Interviewer: The target is maize (Zea mays) anther-specific protein MZm3-3: QQTCAGQLRGLAPCLRYSVPPLPGQVPPAPGPECCSALGAVSRDCACGTFSIINSLPAKCALPPVSCQ

The starting antibody Fv, its heavy (HC) and light (LC) chains each numbered sequentially, is: VH: EVQLLESGGGLVQPGGSLRLSCAASGFTFSTYDMSWVRQAPGKGLEWVSSILSIFNVAYYADSVKGRFTISRDNSKNTLYLQMNSLRAEDTAVYYCARIEVDTEEDADALDVWGQGTTVTVSS VL: QAVLTQPASLSASPGASASLTCTLRSGISVGSKHIYWYQQKPGSPPQYLLRYKSDSNKQQGSGVPSRFSGSKDASANAGILLISGLQSEDEADYYCMIEGNTNLVFGGGTKLTVL

Modelled complex:
């Protein structure tokens, strides 16, 4: 079983989409490499993580995660 | 050559605050995950907190959640631990440790340790 | 119920072997875990010795002599640190560690005395 830290390290392809853009620029939509990695993060690990990377999961059409 | 040096320990009253620093040298600090581990006098090792290099994701022991904040400044090669609402049971030597990651095997060894800085919480 | 249990102390003679155990709590299988081992001499920080998951998935720490080795006893649900050819300098505290999902967990430590 992969730890949450191990799963999060797999999100390296998402780094370019989570960097704040230069003033007046819009960040690019996440590519398939980032969206595939986001989809591989387990439910338990996503709750502590997806808020940090803002709206990337929604831009990948991934379901919202309910953190109870 | 790889070195970690903690500082910022001292004597503080219960309810007080301290900020610990860990100066890193001899490696590319920004690419390593980092950890704080403490040891109360005459007791064993207790993991306190870790921070990942990716997104600065932080994890905490239940005993310190809400009171301690781990952070890093990659431009200064420095790891921090902000400790608030200190209690007598926080009295310990605090060690800074580097996490050597084997991503293929999902293994996280604490491969380099500093000499520690002492925190004493007492009236 | 502690997550990792280590005996508080162990004694062995110079030249002999010592087998230090790290027993995992019921509900956590030793087979699924890397078991990490650290040595701490008085007045010094801990030092990483090695990790062991299986014979094909293990790692010796930098500069750690080959007389230190890891194994597991599946029937006891325990990790094992074997120290062969004991030397007086091996007298120290030894801690095991595992990774949880979002945390690291240490055992209580074993004080090894070489007499």
């Amino acid at each position: 079983q992969q730890t949450c830290a191990g799963q999060l390290r797999g999100l390296a392809p998402c780094l370019r989409y989570s960097v704040p853009p230069l003033p007046g620029q819009v960040p690019p939509a996440p590519g398939p490499e980032c969206c595939s990695a986001l989809g591989a993060v387990s439910r338990d690990c996503a709750c502590g993580t997806f808020s940090i990377i803002n709206s990337l999961p929604a831009k990948c059409a991934l379901p919202p995660v309910s953190c109870q | 050559e790889v070195q970690l040096l903690e500082s910022g320990g001292g004597l503080v009253q219960p309810g007080g605050s301290l900020r610990l620093s860990c100066a890193a040298s001899g490696f590319t600090f920004s690419t390593y995950d980092m950890s704080w581990v403490r040891q109360a006098p005459g007791k064993g090792l207790e993991w306190v907190s870790s921070i990942l290099s990716i997104f600065n994701v932080a994890y905490y022991a239940d005993s310190v959640k809400g009171r301690f904040t781990i952070s890093r400044d990659n431009s200064k090669n420095t790891l921090y631990l902000q400790m608030n609402s200190l209690r007598a049971e926080d009295t310990a030597v605090y060690y800074c440790a580097r996490i050597e990651v084997d991503t293929e095997e999902d293994a996280d060894a604490l491969d380099v340790w500093g000499q520690g800085t002492t925190v004493t919480v007492s009236s | 119920q502690a997550v990792l249990t280590q005996p508080a102390s162990l004694s062995a003679s110079p030249g002999a072997s010592a087998s230090l155990t790290c027993t995992l709590r019921s509900g956590i299988s030793v087979g699924s875990k890397h078991i990490y081992w650290y040595q701490q001499k008085p007045g010094s920080p801990p030092q990483y010795l090695l990790r062991y998951k299986s014979d094909s998935n293990k790692q010796q720490g930098s500069g750690v002599p080959s007389r230190f080795s890891g194994s597991k006893d599946a029937s006891a649900n325990a990790g094992i640190l074997l120290i062969s050819g004991l030397q007086s300098e091996d007298e120290a505290d030894y801690y095991c560690m595992i990774e949880g999902n979002t945390n690291l967990v240490f055992g209580g430590g074993t004080k090894l005395t070489v007499l």

Designer: All structures and binding outcomes here are predictions, with no measurements behind them.

Interviewer: Are HC Asp33→Trp and HC Leu52→Glu likely to harm binding?

Designer: Yes, severe harm is predicted. In the parent sequence, HC Asp33 forms a salt bridge with target Arg9, and HC Leu52 rests against target Ala5 and Leu8. The variant cannot be placed reliably, perhaps because it removes a charge pair and puts a carboxylate beside nonpolar residues.

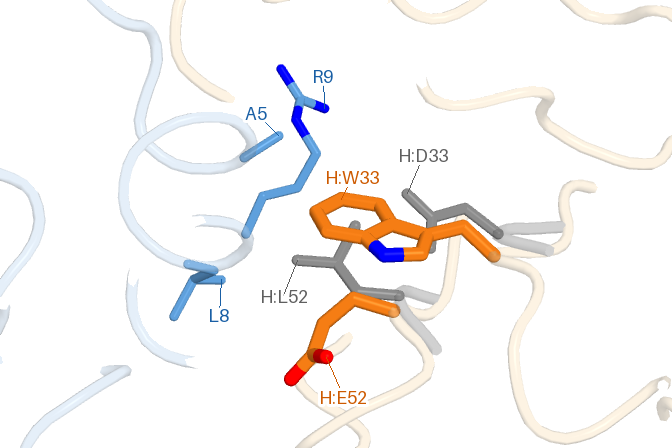
HC Asp33→Trp and Leu52→Glu near target Ala5, Leu8 and Arg9, with old side chains gray, new ones orange and target residues blue. Only one of the repeated predictions is pictured each time, with dashes for its possible hydrogen bonds; the text counts only contacts that most of the models share.

Interviewer: Are HC Phe55→Tyr, HC Tyr59→Ile and LC Thr102→Trp worth making?

Designer: Not for binding; little change is expected. HC Tyr55 keeps target Leu15 and Ile53 and hydrogen-bonds to the Leu11 backbone, while LC Trp102 extends beyond target Cys4 to Ala5, Leu8 and Gly48. But HC Ile59 loses tyrosine's faint contacts and HC Leu52 loses its packing, possibly cancelling the gains.

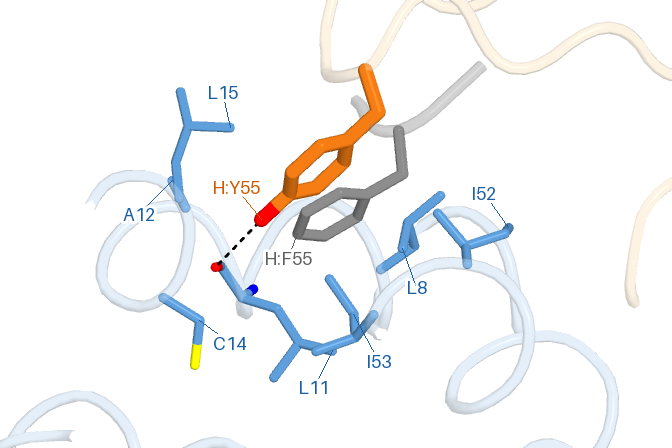
HC Phe55→Tyr with target Leu11, Leu15 and Ile53.

Interviewer: Would HC Tyr59→Asn, HC Asp108→His and LC Gly100→His mature affinity?

Designer: No, predicted affinity erodes. HC His108 trades a salt bridge with target Arg9 for contact with Ala5. HC Asn59 stays marginal, LC His100 finds no lasting partner, and HC Ile54 loses target Leu8 and Leu11. No single mutation can be blamed.

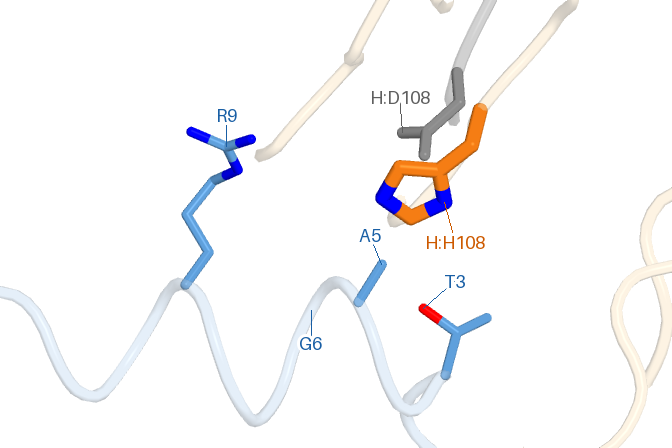
HC Asp108→His with target Ala5 and Arg9.

Interviewer: Should I worry about HC Val57→Gly with HC Val101→Asp?

Designer: Yes, binding is predicted to worsen sharply, and no dependable complex emerges. HC Val57 lies against target Leu8, and HC Val101 against target Arg9. Glycine has no side chain to pack, and aspartate, despite complementing arginine's charge, may replace valine's nonpolar surface poorly.

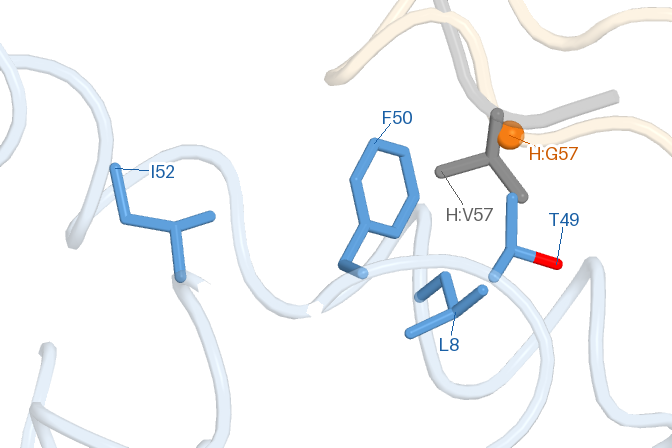
HC Val57→Gly with target Leu8, Thr49 and Ile52.

Interviewer: Is LC Glu99→Gln likely to be harmful?

Designer: No, it is predicted to help, and it joins the parent sequence. Both side chains only graze target Thr3, so contacts don't explain the gain. Removing a negative charge while keeping the length may suit this spot.

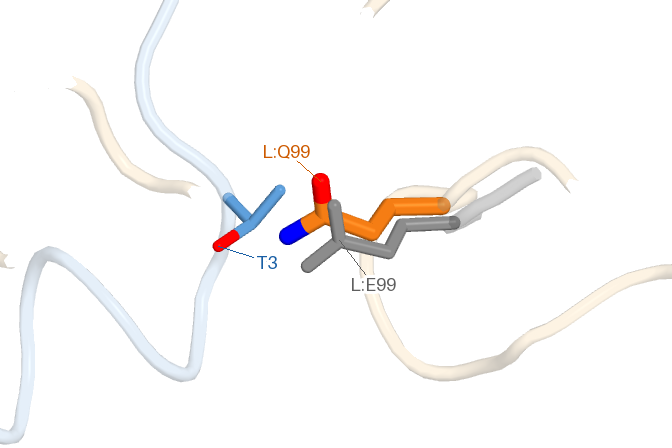
LC Glu99→Gln with target Thr3.

Interviewer: What about HC Leu52→Arg with HC Phe55→Tyr? Worth it?

Designer: Probably not; predicted binding falls steeply, leaving no trustworthy pose. HC Leu52 normally covers target Ala5 and Leu8, and HC Phe55 meets target Leu11, Leu15 and Ile52. Tyrosine is tolerated in an earlier combination, so I suspect the charged arginine on a hydrophobic patch.

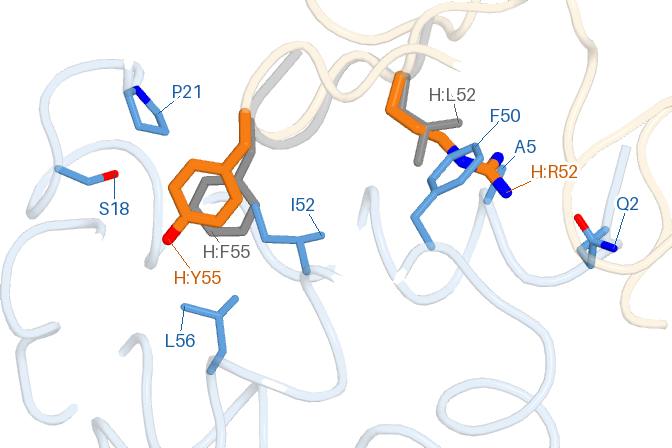
HC Phe55→Tyr and Leu52→Arg, with the old binder overlaid on the new pose, near target Ala5, Phe50 and Ile52.

Interviewer: Would HC Asp33→Glu, HC Phe55→Leu and HC Asp106→Asn count as affinity-maturing?

Designer: No, modelled affinity declines. HC Glu33 retains the salt bridge to target Arg9, and HC Leu55 still reaches target Leu11 and Leu15. HC Asn106, however, loses aspartate's hydrogen bonds to the side chain and backbone of target Thr3 and only brushes Gln2. That is a plausible cause, though not isolated.

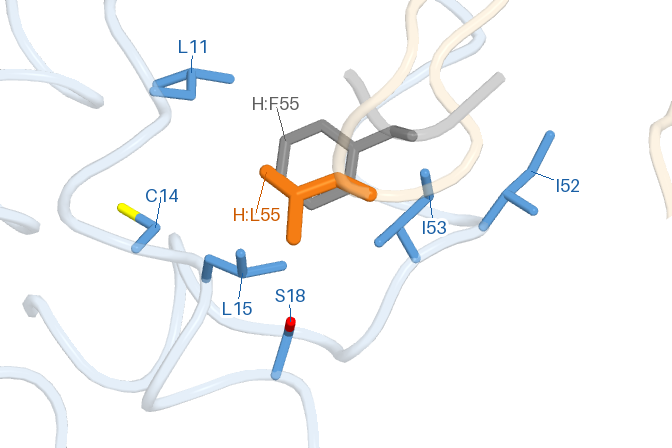
HC Phe55→Leu with target Leu11, Leu15 and Ile53.

Interviewer: Should I be concerned about LC Gln99→Asn?

Designer: Yes, weaker binding is expected. The shorter amide actually sits more snugly against target Thr3, but HC Ile54 and HC Val57 lose target Leu8, while HC Tyr59 gains it. Drawing closer to that threonine may shift the heavy chain's fit unfavorably.

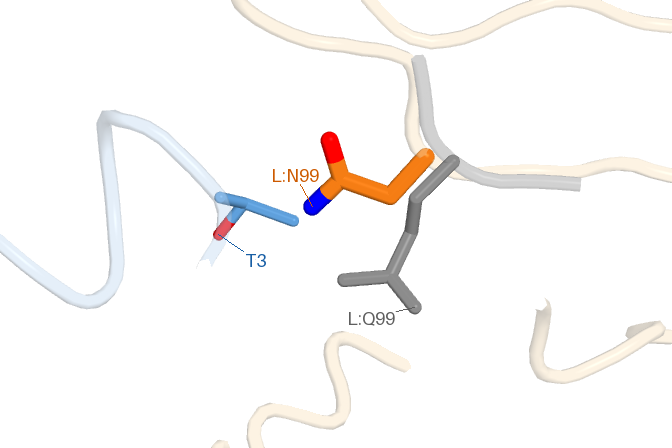
LC Gln99→Asn with target Thr3.

Interviewer: Is HC Ile54→Phe likely to hurt?

Designer: Yes, it is predicted to. Isoleucine contacts target Leu8, Arg9, Leu11 and Ala12; phenylalanine keeps both leucines and adds Leu15, but drops the other two. HC Leu52 and HC Val57 also lose target Leu8, suggesting the ring displaces its neighbors.

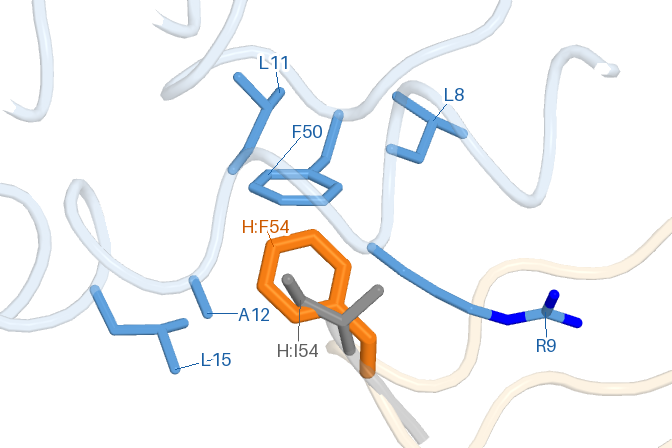
HC Ile54→Phe with target Leu8, Leu11 and Leu15.

Interviewer: Is LC Asn101→Leu with LC Leu104→Lys worthwhile?

Designer: Not for binding, which is expected to stay level. LC Leu101 keeps the backbone-to-backbone hydrogen bond with target Cys4 and exchanges asparagine's additional bond for packing around target Cys4, Asp44 and Cys45. HC Ile54 loses target Leu8 and Leu11, perhaps offsetting that. Neither residue at LC 104 engages the target.

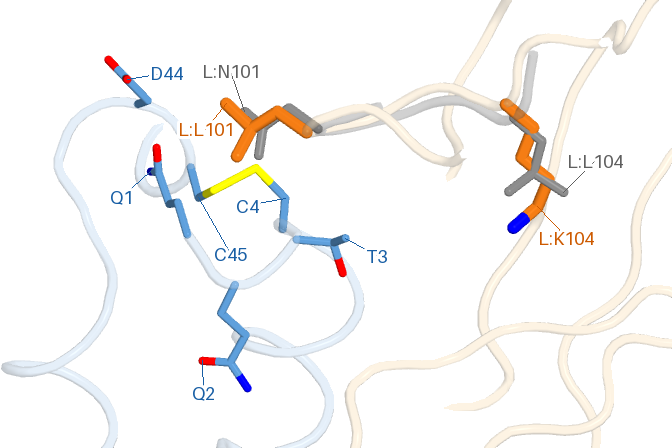
LC Asn101→Leu and Leu104→Lys with target Cys4, Asp44 and Cys45.

Interviewer: Would HC Ile54→Val, HC Ala58→Pro and LC Asn101→Leu mature affinity?

Designer: Yes, slightly, by prediction, and all three enter the parent sequence. HC Val54 keeps just target Leu11 and Ala12, while LC Leu101 adds packing against target Cys4 and Cys45. HC Pro58, like alanine, makes no stable contact, though it might stiffen the loop. The credit can't be divided.

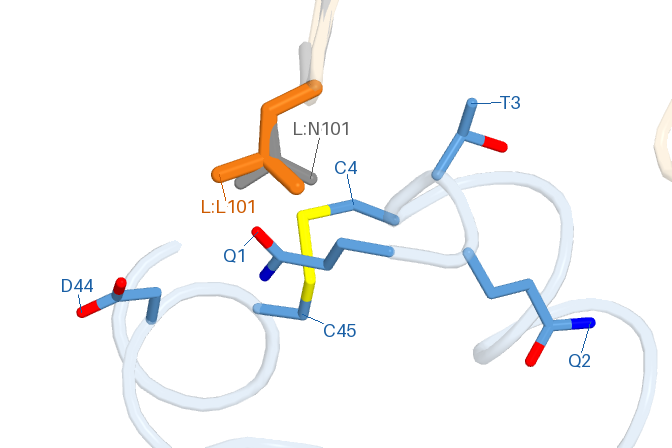
LC Asn101→Leu with target Cys4 and Cys45.

Interviewer: Should HC Val54→Ile, LC Leu101→Tyr and LC Asn103→Lys worry me?

Designer: No, they seem to leave predicted binding alone. HC Ile54 regains target Leu8 and Arg9, LC Tyr101 adds hydrogen bonds to target Gln1, Gln7, Ser42 and Asp44, and LC 103 stays out of contact. The new bonds may merely replace bonds to water. The parent sequence stands.

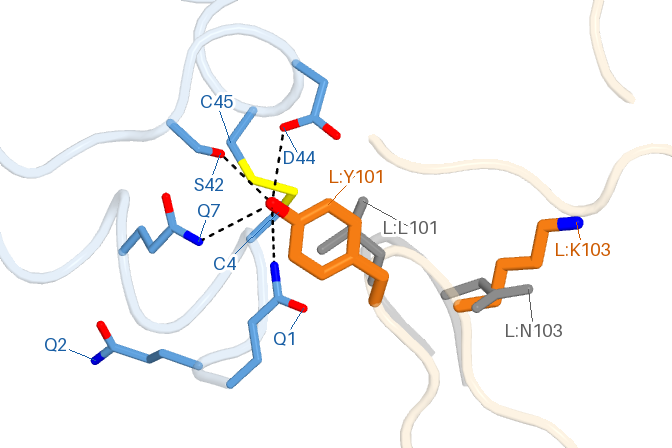
LC Leu101→Tyr and Asn103→Lys with target Gln1, Gln7, Ser42 and Asp44.

Interviewer: Are HC Pro58→Ala, LC Gln99→Glu and LC Leu101→Asn likely to do harm?

Designer: Yes, these reversions lower predicted binding. LC Asn101 recovers its extra hydrogen bond but gives up packing against target Cys4 and Cys45. HC Ala58 remains uninvolved, and LC Glu99 still skims target Thr3. HC Asp106 loses part of its hold on that threonine, conceivably through repulsion from the restored charge.

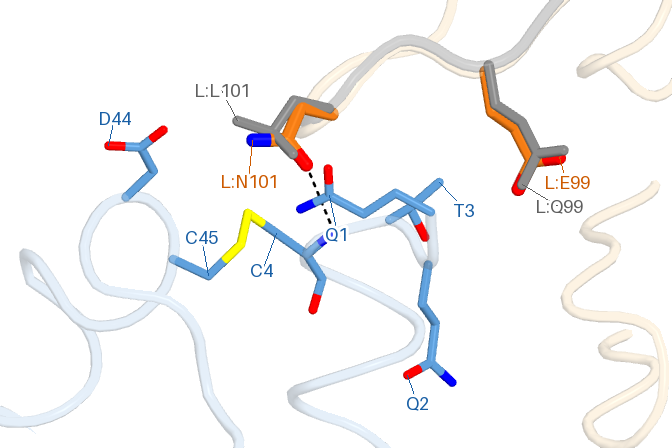
LC Leu101→Asn and Gln99→Glu with target Thr3, Cys4 and Cys45.

Interviewer: Are HC Leu52→Ile and HC Val54→Phe worth a try?

Designer: Probably not; a fall is predicted, with some doubt. HC Ile52 preserves contact with target Ala5 and Leu8. HC Phe54 adds target Leu8, Arg9 and Leu15, but HC Phe55 loses target Cys14 and HC Val57 swaps target Thr49 for Ile52. Again, a ring here may unsettle its neighbors.

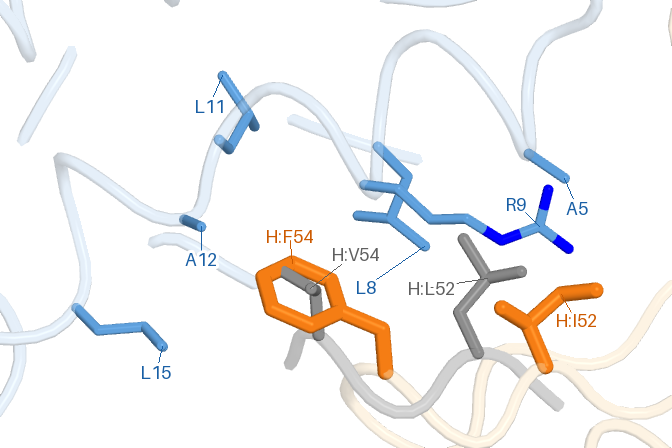
HC Val54→Phe and Leu52→Ile with target Ala5, Leu8 and Leu15.

Interviewer: Would HC Val54→Leu, HC Phe55→Leu and HC Val101→Ala be affinity-maturing?

Designer: No, computed affinity drops. HC Leu54 adds target Arg9 and Leu15, and HC Ala101 still touches that arginine. But HC Leu55 retains only target Ile53, where phenylalanine also covers Cys14 and Leu15. That shrunken hydrophobic contact may contribute.

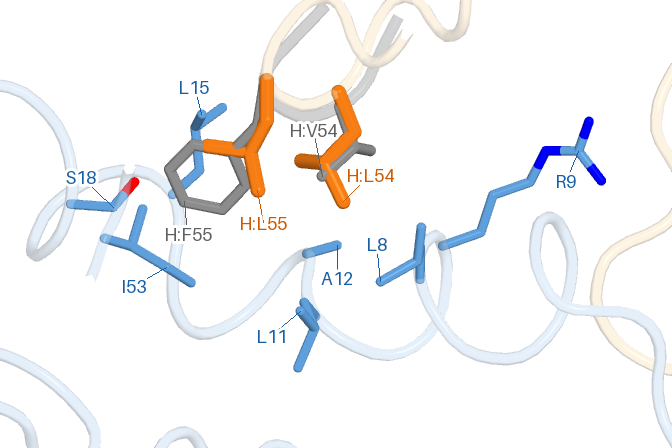
HC Phe55→Leu and Val54→Leu with target Leu11, Leu15 and Ile53.

Interviewer: I'm worried HC Asp108→Gln might wreck binding. Should I be?

Designer: No, predicted binding holds steady, and the parent sequence is unchanged. Glutamine gives up the salt bridge to target Arg9 and hydrogen-bonds to Thr3, while HC Ser53 picks up the arginine. This bridge therefore looks replaceable, and its loss alone probably doesn't explain the HC His108 variant.

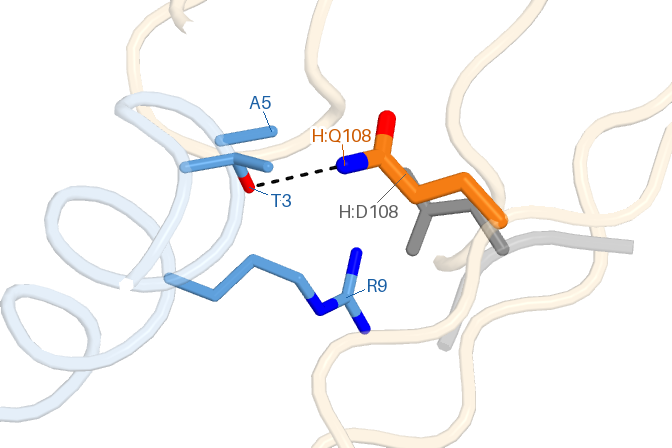
HC Asp108→Gln with target Thr3 and Arg9.

Interviewer: Is HC Val57→Phe with HC Glu105→Asp likely to be harmful?

Designer: No, a benefit is predicted, and both join the parent sequence. Valine reaches target Leu8 and Thr49; phenylalanine adds Leu11, Ile52 and Ile53, spanning nonpolar residues from separate helical stretches. Neither acid at HC 105 makes lasting contact, so the ring is the likelier contributor, though no variant tests it alone.

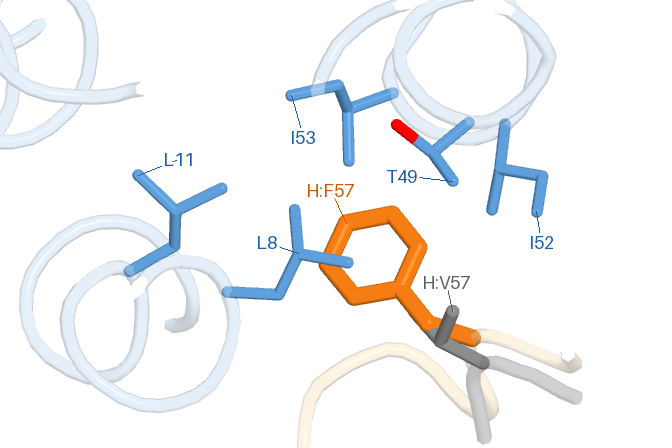
HC Val57→Phe with target Leu8, Leu11, Thr49, Ile52 and Ile53.

Interviewer: Are HC Asp33→Ser, HC Phe57→Ala and HC Asp106→Ser worth making?

Designer: Probably not; a large loss is predicted, with no credible bound arrangement. These small side chains presumably can't replace the salt bridge to target Arg9, the ring's broad packing and the hydrogen bonds to target Thr3 all at once.

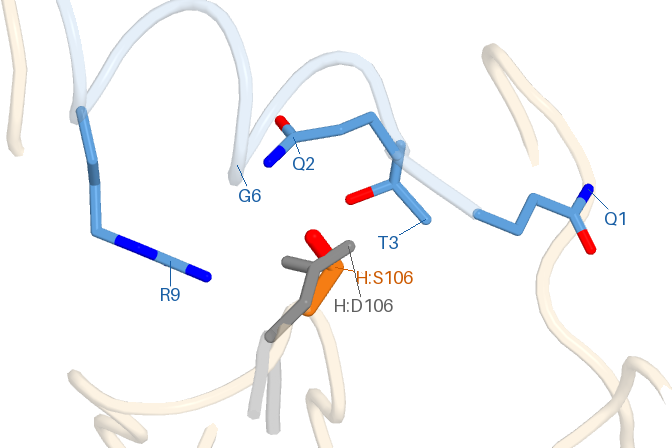
HC Asp106→Ser with target Gln2 and Thr3.

Interviewer: Would HC Phe55→Glu with LC Leu101→Val mature affinity?

Designer: No, predicted affinity erodes badly, and the variant's placement is uncertain. In the parent sequence, HC Phe55 nestles among target Leu11, Cys14, Leu15, Ser18 and Ile53, where burying a charge is probably costly. Shortening LC Leu101 could also weaken packing against target Thr3, Cys4 and Cys45.

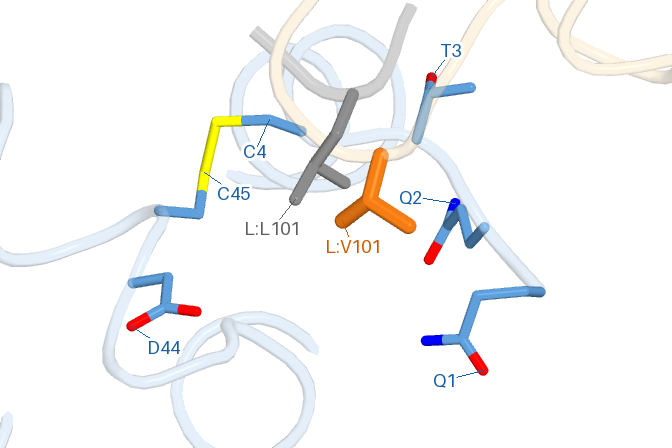
LC Leu101→Val with target Thr3, Cys4 and Cys45.

Interviewer: Which design comes out best overall?

Designer: The one carrying HC Ile54→Val, Val57→Phe, Ala58→Pro and Glu105→Asp, plus LC Glu99→Gln and Asn101→Leu. It is predicted to bind far better than the start, with moderate confidence in its modelled interface.

Its sequence is: VH: EVQLLESGGGLVQPGGSLRLSCAASGFTFSTYDMSWVRQAPGKGLEWVSSILSVFNFPYYADSVKGRFTISRDNSKNTLYLQMNSLRAEDTAVYYCARIEVDTEDDADALDVWGQGTTVTVSS VL: QAVLTQPASLSASPGASASLTCTLRSGISVGSKHIYWYQQKPGSPPQYLLRYKSDSNKQQGSGVPSRFSGSKDASANAGILLISGLQSEDEADYYCMIQGLTNLVFGGGTKLTVL

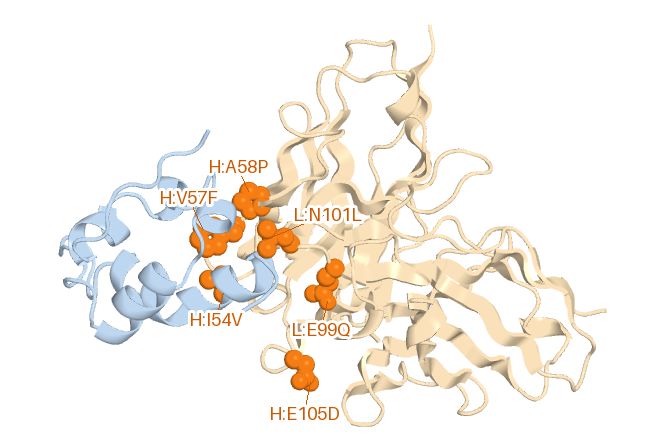
The final complex, with the target pale blue, the binder pale orange and side chains differing from the start as orange spheres.

Interviewer: What does this target want from a binder?

Designer: The predictions favor a hydrophobic CDR-H2 over target Leu8, Leu11, Leu15, Ile52 and Ile53: leucine at HC 52, compact valine or isoleucine at HC 54, and aromatic rings at HC 55 and 57.

Around that core, they favor HC Asp33 and HC Val101 against target Arg9, and HC Asp106 hydrogen-bonding to target Thr3, while HC 108 accepts aspartate or glutamine. Glutamine is preferred at LC 99. LC 101 bonds through its backbone to target Cys4 and accommodates leucine or tyrosine.

They disfavor phenylalanine at HC 54 and asparagine at LC 99, along with combinations that put charge at HC 52, 55 or 101, shrink HC 57, or replace HC Phe55 with leucine. Extra contacts at one position often bring no predicted gain when other residues lose theirs.